# Antibody Fv design against a Lactococcus methyltransferase

The target is 3-demethylubiquinone-9 3-methyltransferase from Lactococcus, or possibly one domain of it.

Target sequence: MSILLDLNSEDKEAMAEAQEFWNHLSDSGKVTINMPFEEQFWGGAMGDFTDKYGVRWMLHAQPYSKLGEM

Starting Fv (heavy and light residues are prefixed H: and L: and numbered sequentially along each chain; unprefixed residues are the target's): VH: EVQLVQSGAEVKKPGSSVKVSCKASGYTFTKSAIHWVRQAPGQGLEWIGYIESLKGATKYAQKFQGRVTLTSDKSTSTAYMELSSLRSEDTAVYYCARDLDYLSRLDVWGQGTTVTVSS VL: DIQMTQSPSSLSASVGDRVTITCRASEHIFDFLSWYQQKPGKVPKLLIYNIKNLYEGVPSRFSGSGSGTDFTLTISSLQPEDVATYYCQHSMFGLWTFGQGTRLEIK

Backbone model:
Amino acid sequence: MSILLDLNSEDKEAMAEAQEFWNHLSDSGKVTINMPFEEQFWGGAMGDFTDKYGVRWMLHAQPYSKLGEM
Amino acid sequence: EVQLVQSGAEVKKPGSSVKVSCKASGYTFTKSAIHWVRQAPGQGLEWIGYIESLKGATKYAQKFQGRVTLTSDKSTSTAYMELSSLRSEDTAVYYCARDLDYLSRLDVWGQGTTVTVSS
Amino acid sequence: DIQMTQSPSSLSASVGDRVTITCRASEHIFDFLSWYQQKPGKVPKLLIYNIKNLYEGVPSRFSGSGSGTDFTLTISSLQPEDVATYYCQHSMFGLWTFGQGTRLEIK
Repeated sequence: MSILLDLNSEDKEAMAEAQEFWNHLSDSGKVTINMPFEEQFWGGAMGDFTDKYGVRWMLHAQPYSKLGEM
Repeated sequence: EVQLVQSGAEVKKPGSSVKVSCKASGYTFTKSAIHWVRQAPGQGLEWIGYIESLKGATKYAQKFQGRVTLTSDKSTSTAYMELSSLRSEDTAVYYCARDLDYLSRLDVWGQGTTVTVSS
Repeated sequence: DIQMTQSPSSLSASVGDRVTITCRASEHIFDFLSWYQQKPGKVPKLLIYNIKNLYEGVPSRFSGSGSGTDFTLTISSLQPEDVATYYCQHSMFGLWTFGQGTRLEIK
């Protein structure tokens, strides 16, 4: 089972909240970090972790103004 | 024009290593990831891994973890794939492909490099 | 790991036929699903990304649909140049897996 939290990387308040949520989870020691939530080459961020029930979560951020741009 | 140009065909013995290059041109190399995909004769596409070109971060398919190393050289806009401990089942065409967007699409592919592993 | 299974493995159809190819993921992959075409002797080519978005230059007879774990590539009216092997692919968690491919031929 997987959970996706998708964000607009252009929304600075949402990104700050997501980073704080991530930092809290990471500092808790209660989850397994598979990929740290960090800035990526497309101008957004991505990270994923597995909780104690084996559920895998992905936090994904991308610039919404560029959706569908080719 | 955007191009990925790969190094030439290789013939290797079992137990050896191969290093394939992929030179990018016509776009900003450091704003991309380069993926490696192989295709054994008569078989389908098999993803090997990617390297993002700015920081050099990599991700590998589990099957290749420990045998593959992806690197890049920003100054020459070139990505490399090295596969070690070669076996006959590693005989394949190896492709590089460009990913400019959030890991959703491989829009430009190299011409492929045939690697033949035989005793 | 998330596996991708395509159906059918191969098919033959006539010019003008509507062709459907299905792809099933072993887990929910949201919209991290793309389709590729590989014509005989050629390199693979992106057709569709994020389930239904046609890549630049892809003819409008190609379409994609589906959600969750079940996805479909449709060719509304098969043309001779569509002879190829078609691959679905997921990129969930930044890990990529191709389906095994579907070989399409003209009768």

Every structure and binding effect described here is a computer prediction, not a measurement.

## CDR-L2 and CDR-L1

Versus the starting design, L:E56W is predicted to bind equally well. Neither the glutamate nor the tryptophan at this CDR-L2 position makes steady contact with the target, so the large ring apparently has nothing to bury itself against. The starting sequence remains the working design.

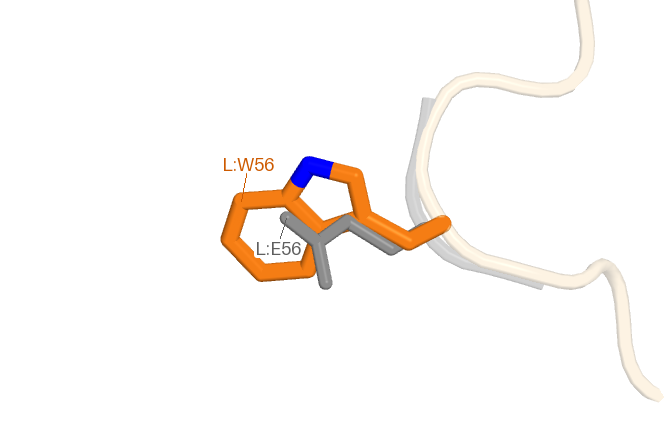
Close-up of L:E56W, in which no target residue is near enough to draw; throughout the close-ups, old side chains are gray, new ones orange and target residues blue. Dashes in these pictures mark polar contacts in a single prediction; the text counts only contacts that most of the models share.

Between L:F32V and the working design, the predicted advantage goes to the working design. L:F32, in CDR-L1, rests against L4 and M58, two hydrophobic residues on the target's strands. Valine is probably too short to cover them, though the mutant cannot be placed reliably on the target, so its contacts are unknown. L:F32 stays.

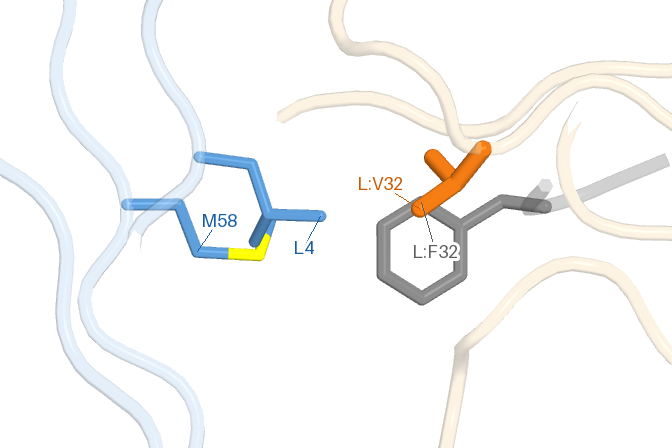
L:F32V, shown with target residues L4 and M58.

## CDR-H3 and CDR-L3

H:Y102F is predicted to be neutral for binding. The CDR-H3 tyrosine lies against W42 and M46. Phenylalanine keeps both contacts and adds F41, while H:K59 loses touch with M35. In this pose the ring seems to do the work and the hydroxyl looks dispensable. With nothing gained overall, the tyrosine is retained.

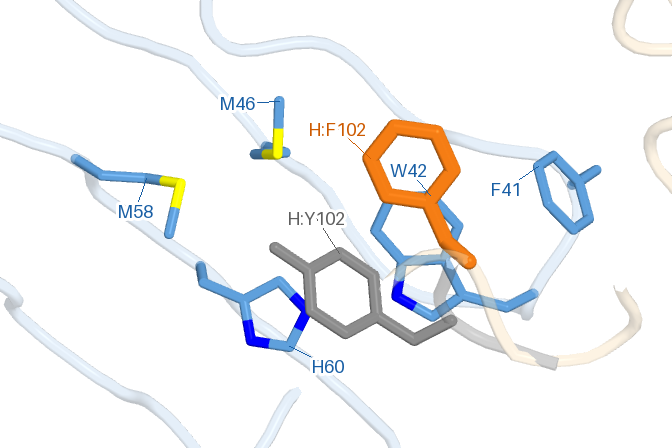
H:Y102F, shown with target residues F41, W42, M46, M58 and H60.

For H:L103P, the computed verdict is beneficial. The leucine sits against F41, W42 and M46, whereas proline leaves all three and touches M70, the last residue of the target sequence. Nearby, H:D101 gains a salt bridge to K66. Proline restricts the backbone, so it may hold CDR-H3 in a shape that repays the lost hydrophobic contacts. The mutant becomes the working design.

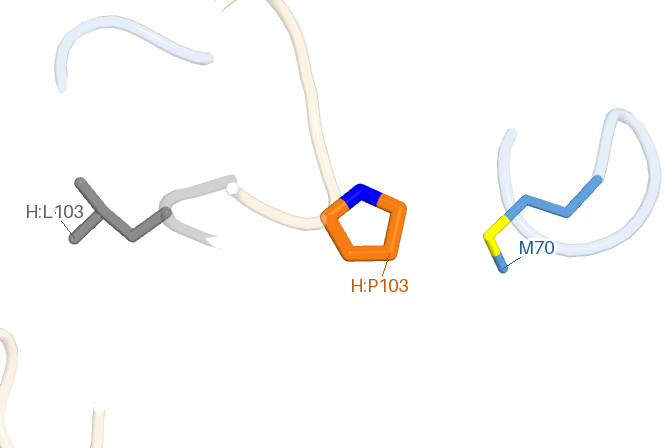
H:L103P, with the previous binder overlaid on the new pose and target residue M70 drawn.

Versus the working design, L:G94F is predicted to bind far better. Glycine at this CDR-L3 position only grazes M46, but phenylalanine nestles against M35, W42 and M46. An aromatic ring suits a patch of tryptophan and flexible methionines, and it covers two of the residues that the leucine at H:103 used to touch.

The pose also shifts. H:Y102 gains contact with M46 and M58, leaves Q62, and trades its hydrogen bond to H60 for one made through its own backbone. L:F32 moves off H60. The benefit probably reflects both the added nonpolar surface and this reseating. L:F94 is carried forward.

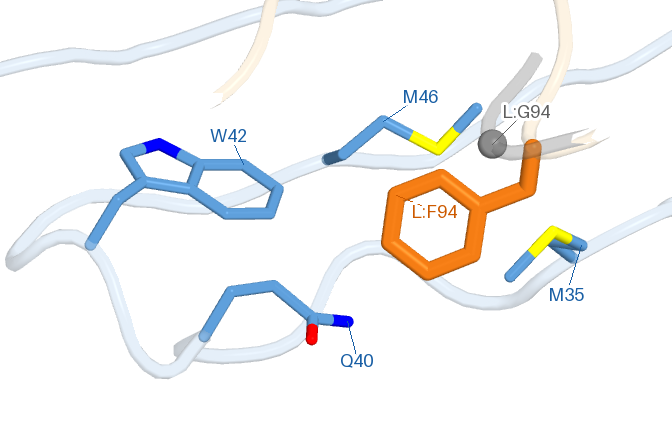
L:G94F, shown with target residues M35, Q40, W42 and M46.

## CDR-H2 and CDR-L3

Set against the working design, H:Y50R is at a large predicted disadvantage. The CDR-H2 tyrosine brushes Q40 and F41, and arginine brushes only F41. Elsewhere, the salt bridge from H:D101 to K66 is lost and L:F32 returns to H60. So light a direct contact hardly explains the size of the drop. A flexible, charged side chain may be a poor neighbor for F41, or the tyrosine may support the surrounding binder loops. H:Y50 is kept.

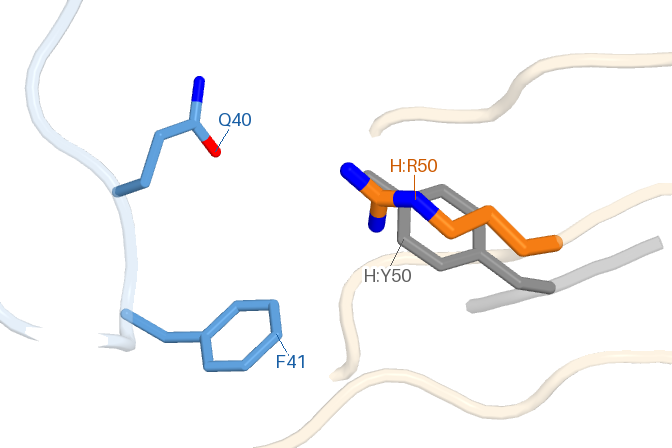
H:Y50R, shown with target residues Q40 and F41.

L:F93W is predicted to be favorable for binding. The CDR-L3 phenylalanine lies across S2, D48, R56 and M58. Tryptophan keeps all four and also reaches W57, although L:F32 gives up L4. The broader indole plausibly covers more of this strand surface, and it is well suited to a mix of polar and nonpolar neighbors. L:W93 joins the working design.

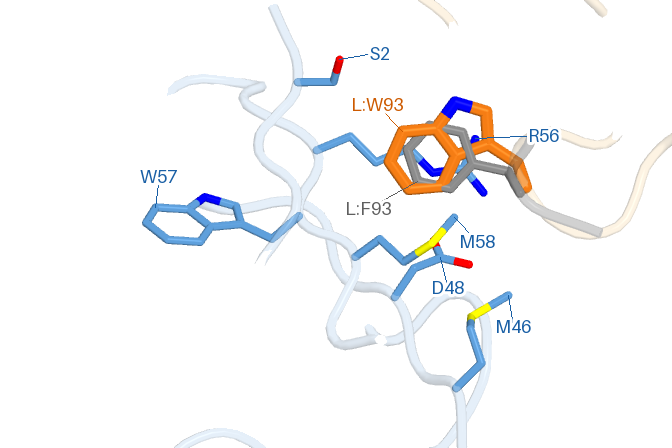
L:F93W, shown with target residues S2, M46, D48, R56, W57 and M58.

## The light-chain flank

Scored in this new background, L:E56W comes out as detrimental to predicted binding. The glutamate still has no steady partner, while tryptophan now reaches M70. The contacts do not explain the decline, but touching the end of the target chain is evidently not enough to improve a design. The same mutation was a tie earlier, so its effect seems to depend on the rest of the interface. L:E56 stays.

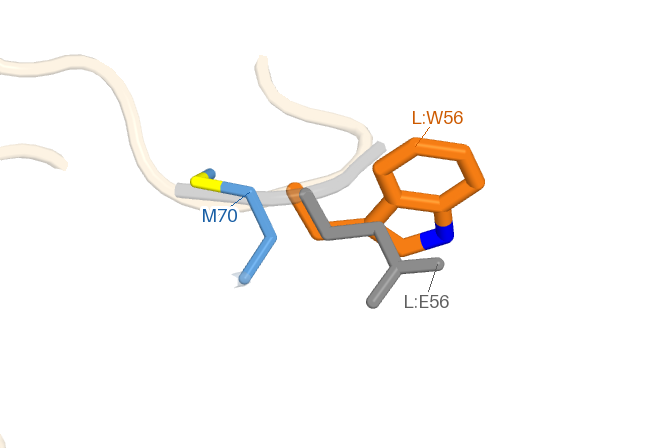
L:E56W, shown with target residue M70.

Versus the working design, L:F32M is expected to bind worse. Phenylalanine now touches only M58, and methionine touches both M58 and L4, so the mutant loses despite reaching further. Together with the valine result, this suggests that the position wants a flat, rigid ring and that hydrophobicity alone is insufficient. The phenylalanine remains.

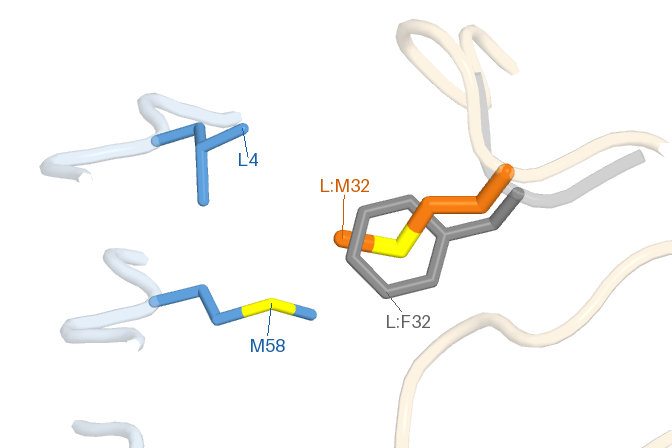
L:F32M, shown with target residues L4 and M58.

## The heavy-chain loops

In the comparison of H:S104G with the working design, the predictions favor the working design by a wide margin. Neither residue holds a steady target contact, but the surroundings change. H:Y102 loses M58, H:D99 meets F41, and both H:D107 and L:Y49 meet M70. Glycine allows many more backbone conformations, so it may loosen CDR-H3 and let H:Y102 slip. The serine is kept.

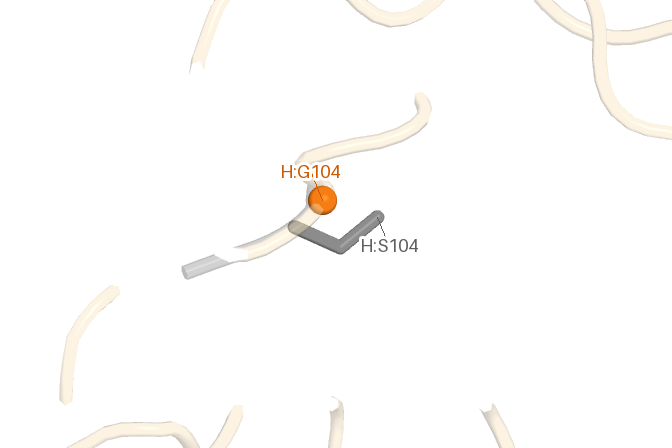
H:S104G, with no target residue near enough to draw.

H:K55R is computed to be neutral for binding. The CDR-H2 lysine donates a hydrogen bond to the backbone of E39. Arginine keeps the positive charge but merely skims E39 and Q40, and L:F94 loses a contact with Q40. The tie suggests that this particular hydrogen bond contributes little. The working design keeps its lysine.

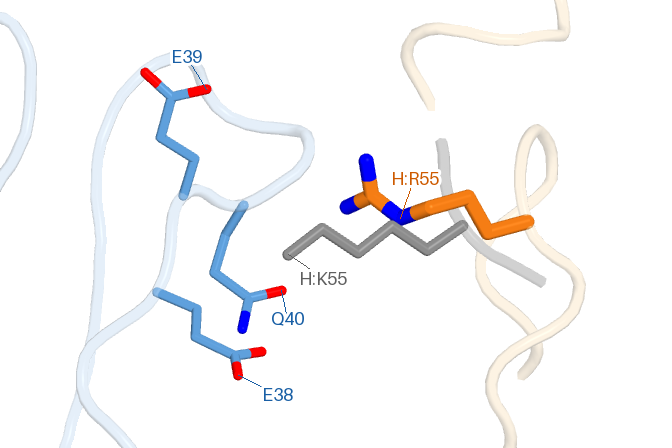
H:K55R, shown with target residues E38, E39 and Q40.

Scored again, now in the shifted pose, H:Y102F gets a strongly detrimental prediction. Tyrosine here lies against W42, M46, M58 and H60, and its backbone hydrogen-bonds to H60. Phenylalanine loses both M58 and that bond, while L:F32 regains L4. Because the bond comes from the backbone, the hydroxyl presumably acts indirectly, helping to seat the residue. A mutation that cost nothing in the starting pose is costly once the position is more fully engaged, and H:Y102 stays.

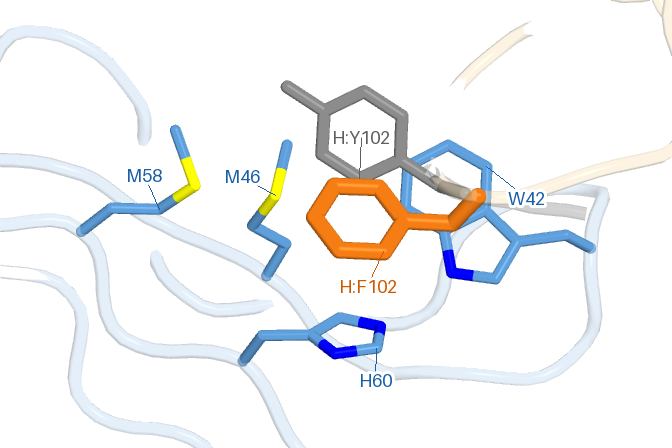
H:Y102F, shown with target residues W42, M46, M58 and H60.

Versus the working design, H:D101G is predicted to bind far worse. Aspartate and glycine both make only glancing contact with F41 and W42. The larger change is next door, where H:Y102 loses M46, M58 and its backbone hydrogen bond to H60, and touches Q62 instead. As at H:104, a glycine probably undermines the loop shape that positions the tyrosine. The aspartate is retained.

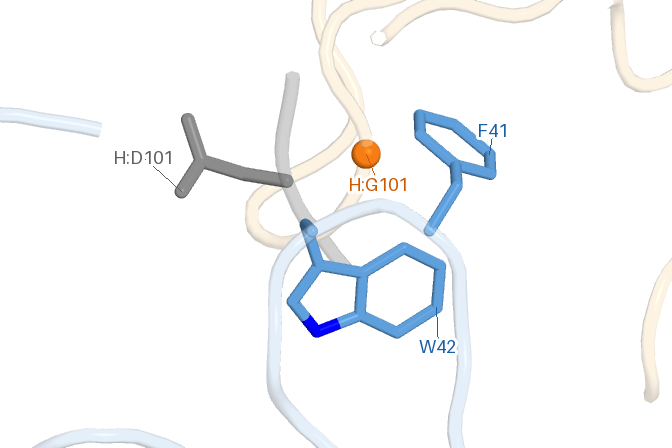
H:D101G, shown with target residues F41 and W42.

Between H:Y102R and the working design, the latter has a large predicted advantage. Arginine still reaches W42, M46 and H60, and H:D99 picks up F41, but the M58 contact and the backbone hydrogen bond to H60 disappear, just as with phenylalanine. In this pose neither a bare ring nor a long polar side chain appears to reproduce the tyrosine's fit. The working design is unchanged.

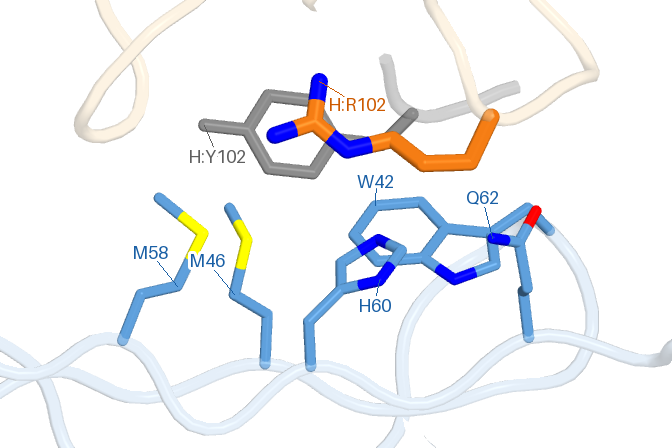
H:Y102R, shown with target residues W42, M46, M58, H60 and Q62.

## CDR-L1 and the target's N-terminal strand

L:F30Y is predicted to be neutral for binding. Both rings lie along S2, I3 and L4. Tyrosine adds a hydrogen bond to the backbone of S2, while L:F94 loses Q40. The new bond may do little more than replace bonds to water, leaving the shared ring as the useful part. L:F30 is kept.

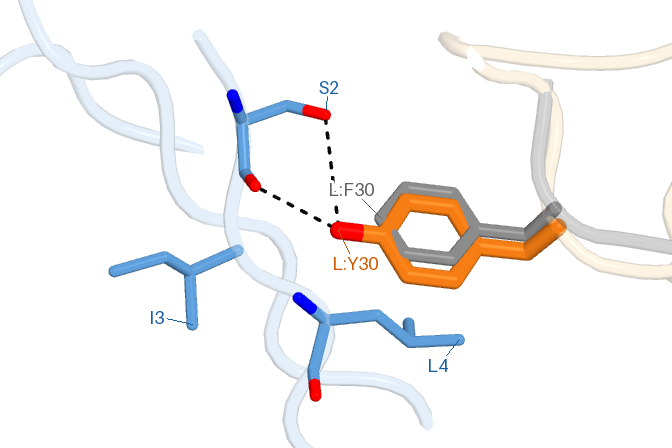
L:F30Y, shown with target residues S2, I3 and L4.

## The whole interface

The best design carries H:L103P, L:G94F and L:F93W. It is predicted to bind far better than the starting Fv, and its interface is modelled with confidence.

Its sequence: VH: EVQLVQSGAEVKKPGSSVKVSCKASGYTFTKSAIHWVRQAPGQGLEWIGYIESLKGATKYAQKFQGRVTLTSDKSTSTAYMELSSLRSEDTAVYYCARDLDYPSRLDVWGQGTTVTVSS VL: DIQMTQSPSSLSASVGDRVTITCRASEHIFDFLSWYQQKPGKVPKLLIYNIKNLYEGVPSRFSGSGSGTDFTLTISSLQPEDVATYYCQHSMWFLWTFGQGTRLEIK

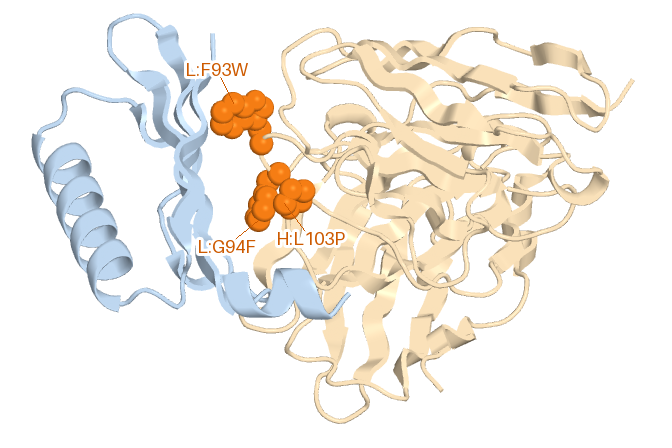
The whole final complex, with the target pale blue, the binder pale orange and the side chains that differ from the start as orange spheres.

## What the target wants

The predictions favor aromatic side chains spread over the target's strands and its F41–W42 loop. At the center, they favor phenylalanine at L:94 against M35, Q40, W42 and M46, and tryptophan at L:93 across S2, D48, R56, W57 and M58. In the resulting pose, tyrosine is preferred at H:102, where it spans W42, M46, M58 and H60 and hydrogen-bonds to H60 through its backbone.

Around this core, L:32 does best with phenylalanine, which shares M58 with L:M92. L:30 accepts phenylalanine or tyrosine along the N-terminal strand. H:Y50 joins H:A33 and H:E52 around F41, and H:55 tolerates lysine or arginine near E39. The predictions also favor H:P103, H:D101 and H:S104, probably because they shape CDR-H3, since none is a main contact in the final model.

They argue against glycine at H:101 or H:104, arginine at H:50, phenylalanine or arginine at H:102 in the final pose, valine or methionine at L:32, and tryptophan at L:56. An extra contact or hydrogen bond at the rim does not reliably improve predicted binding, and a mutation that looks harmless in one pose needs rechecking after the pose moves.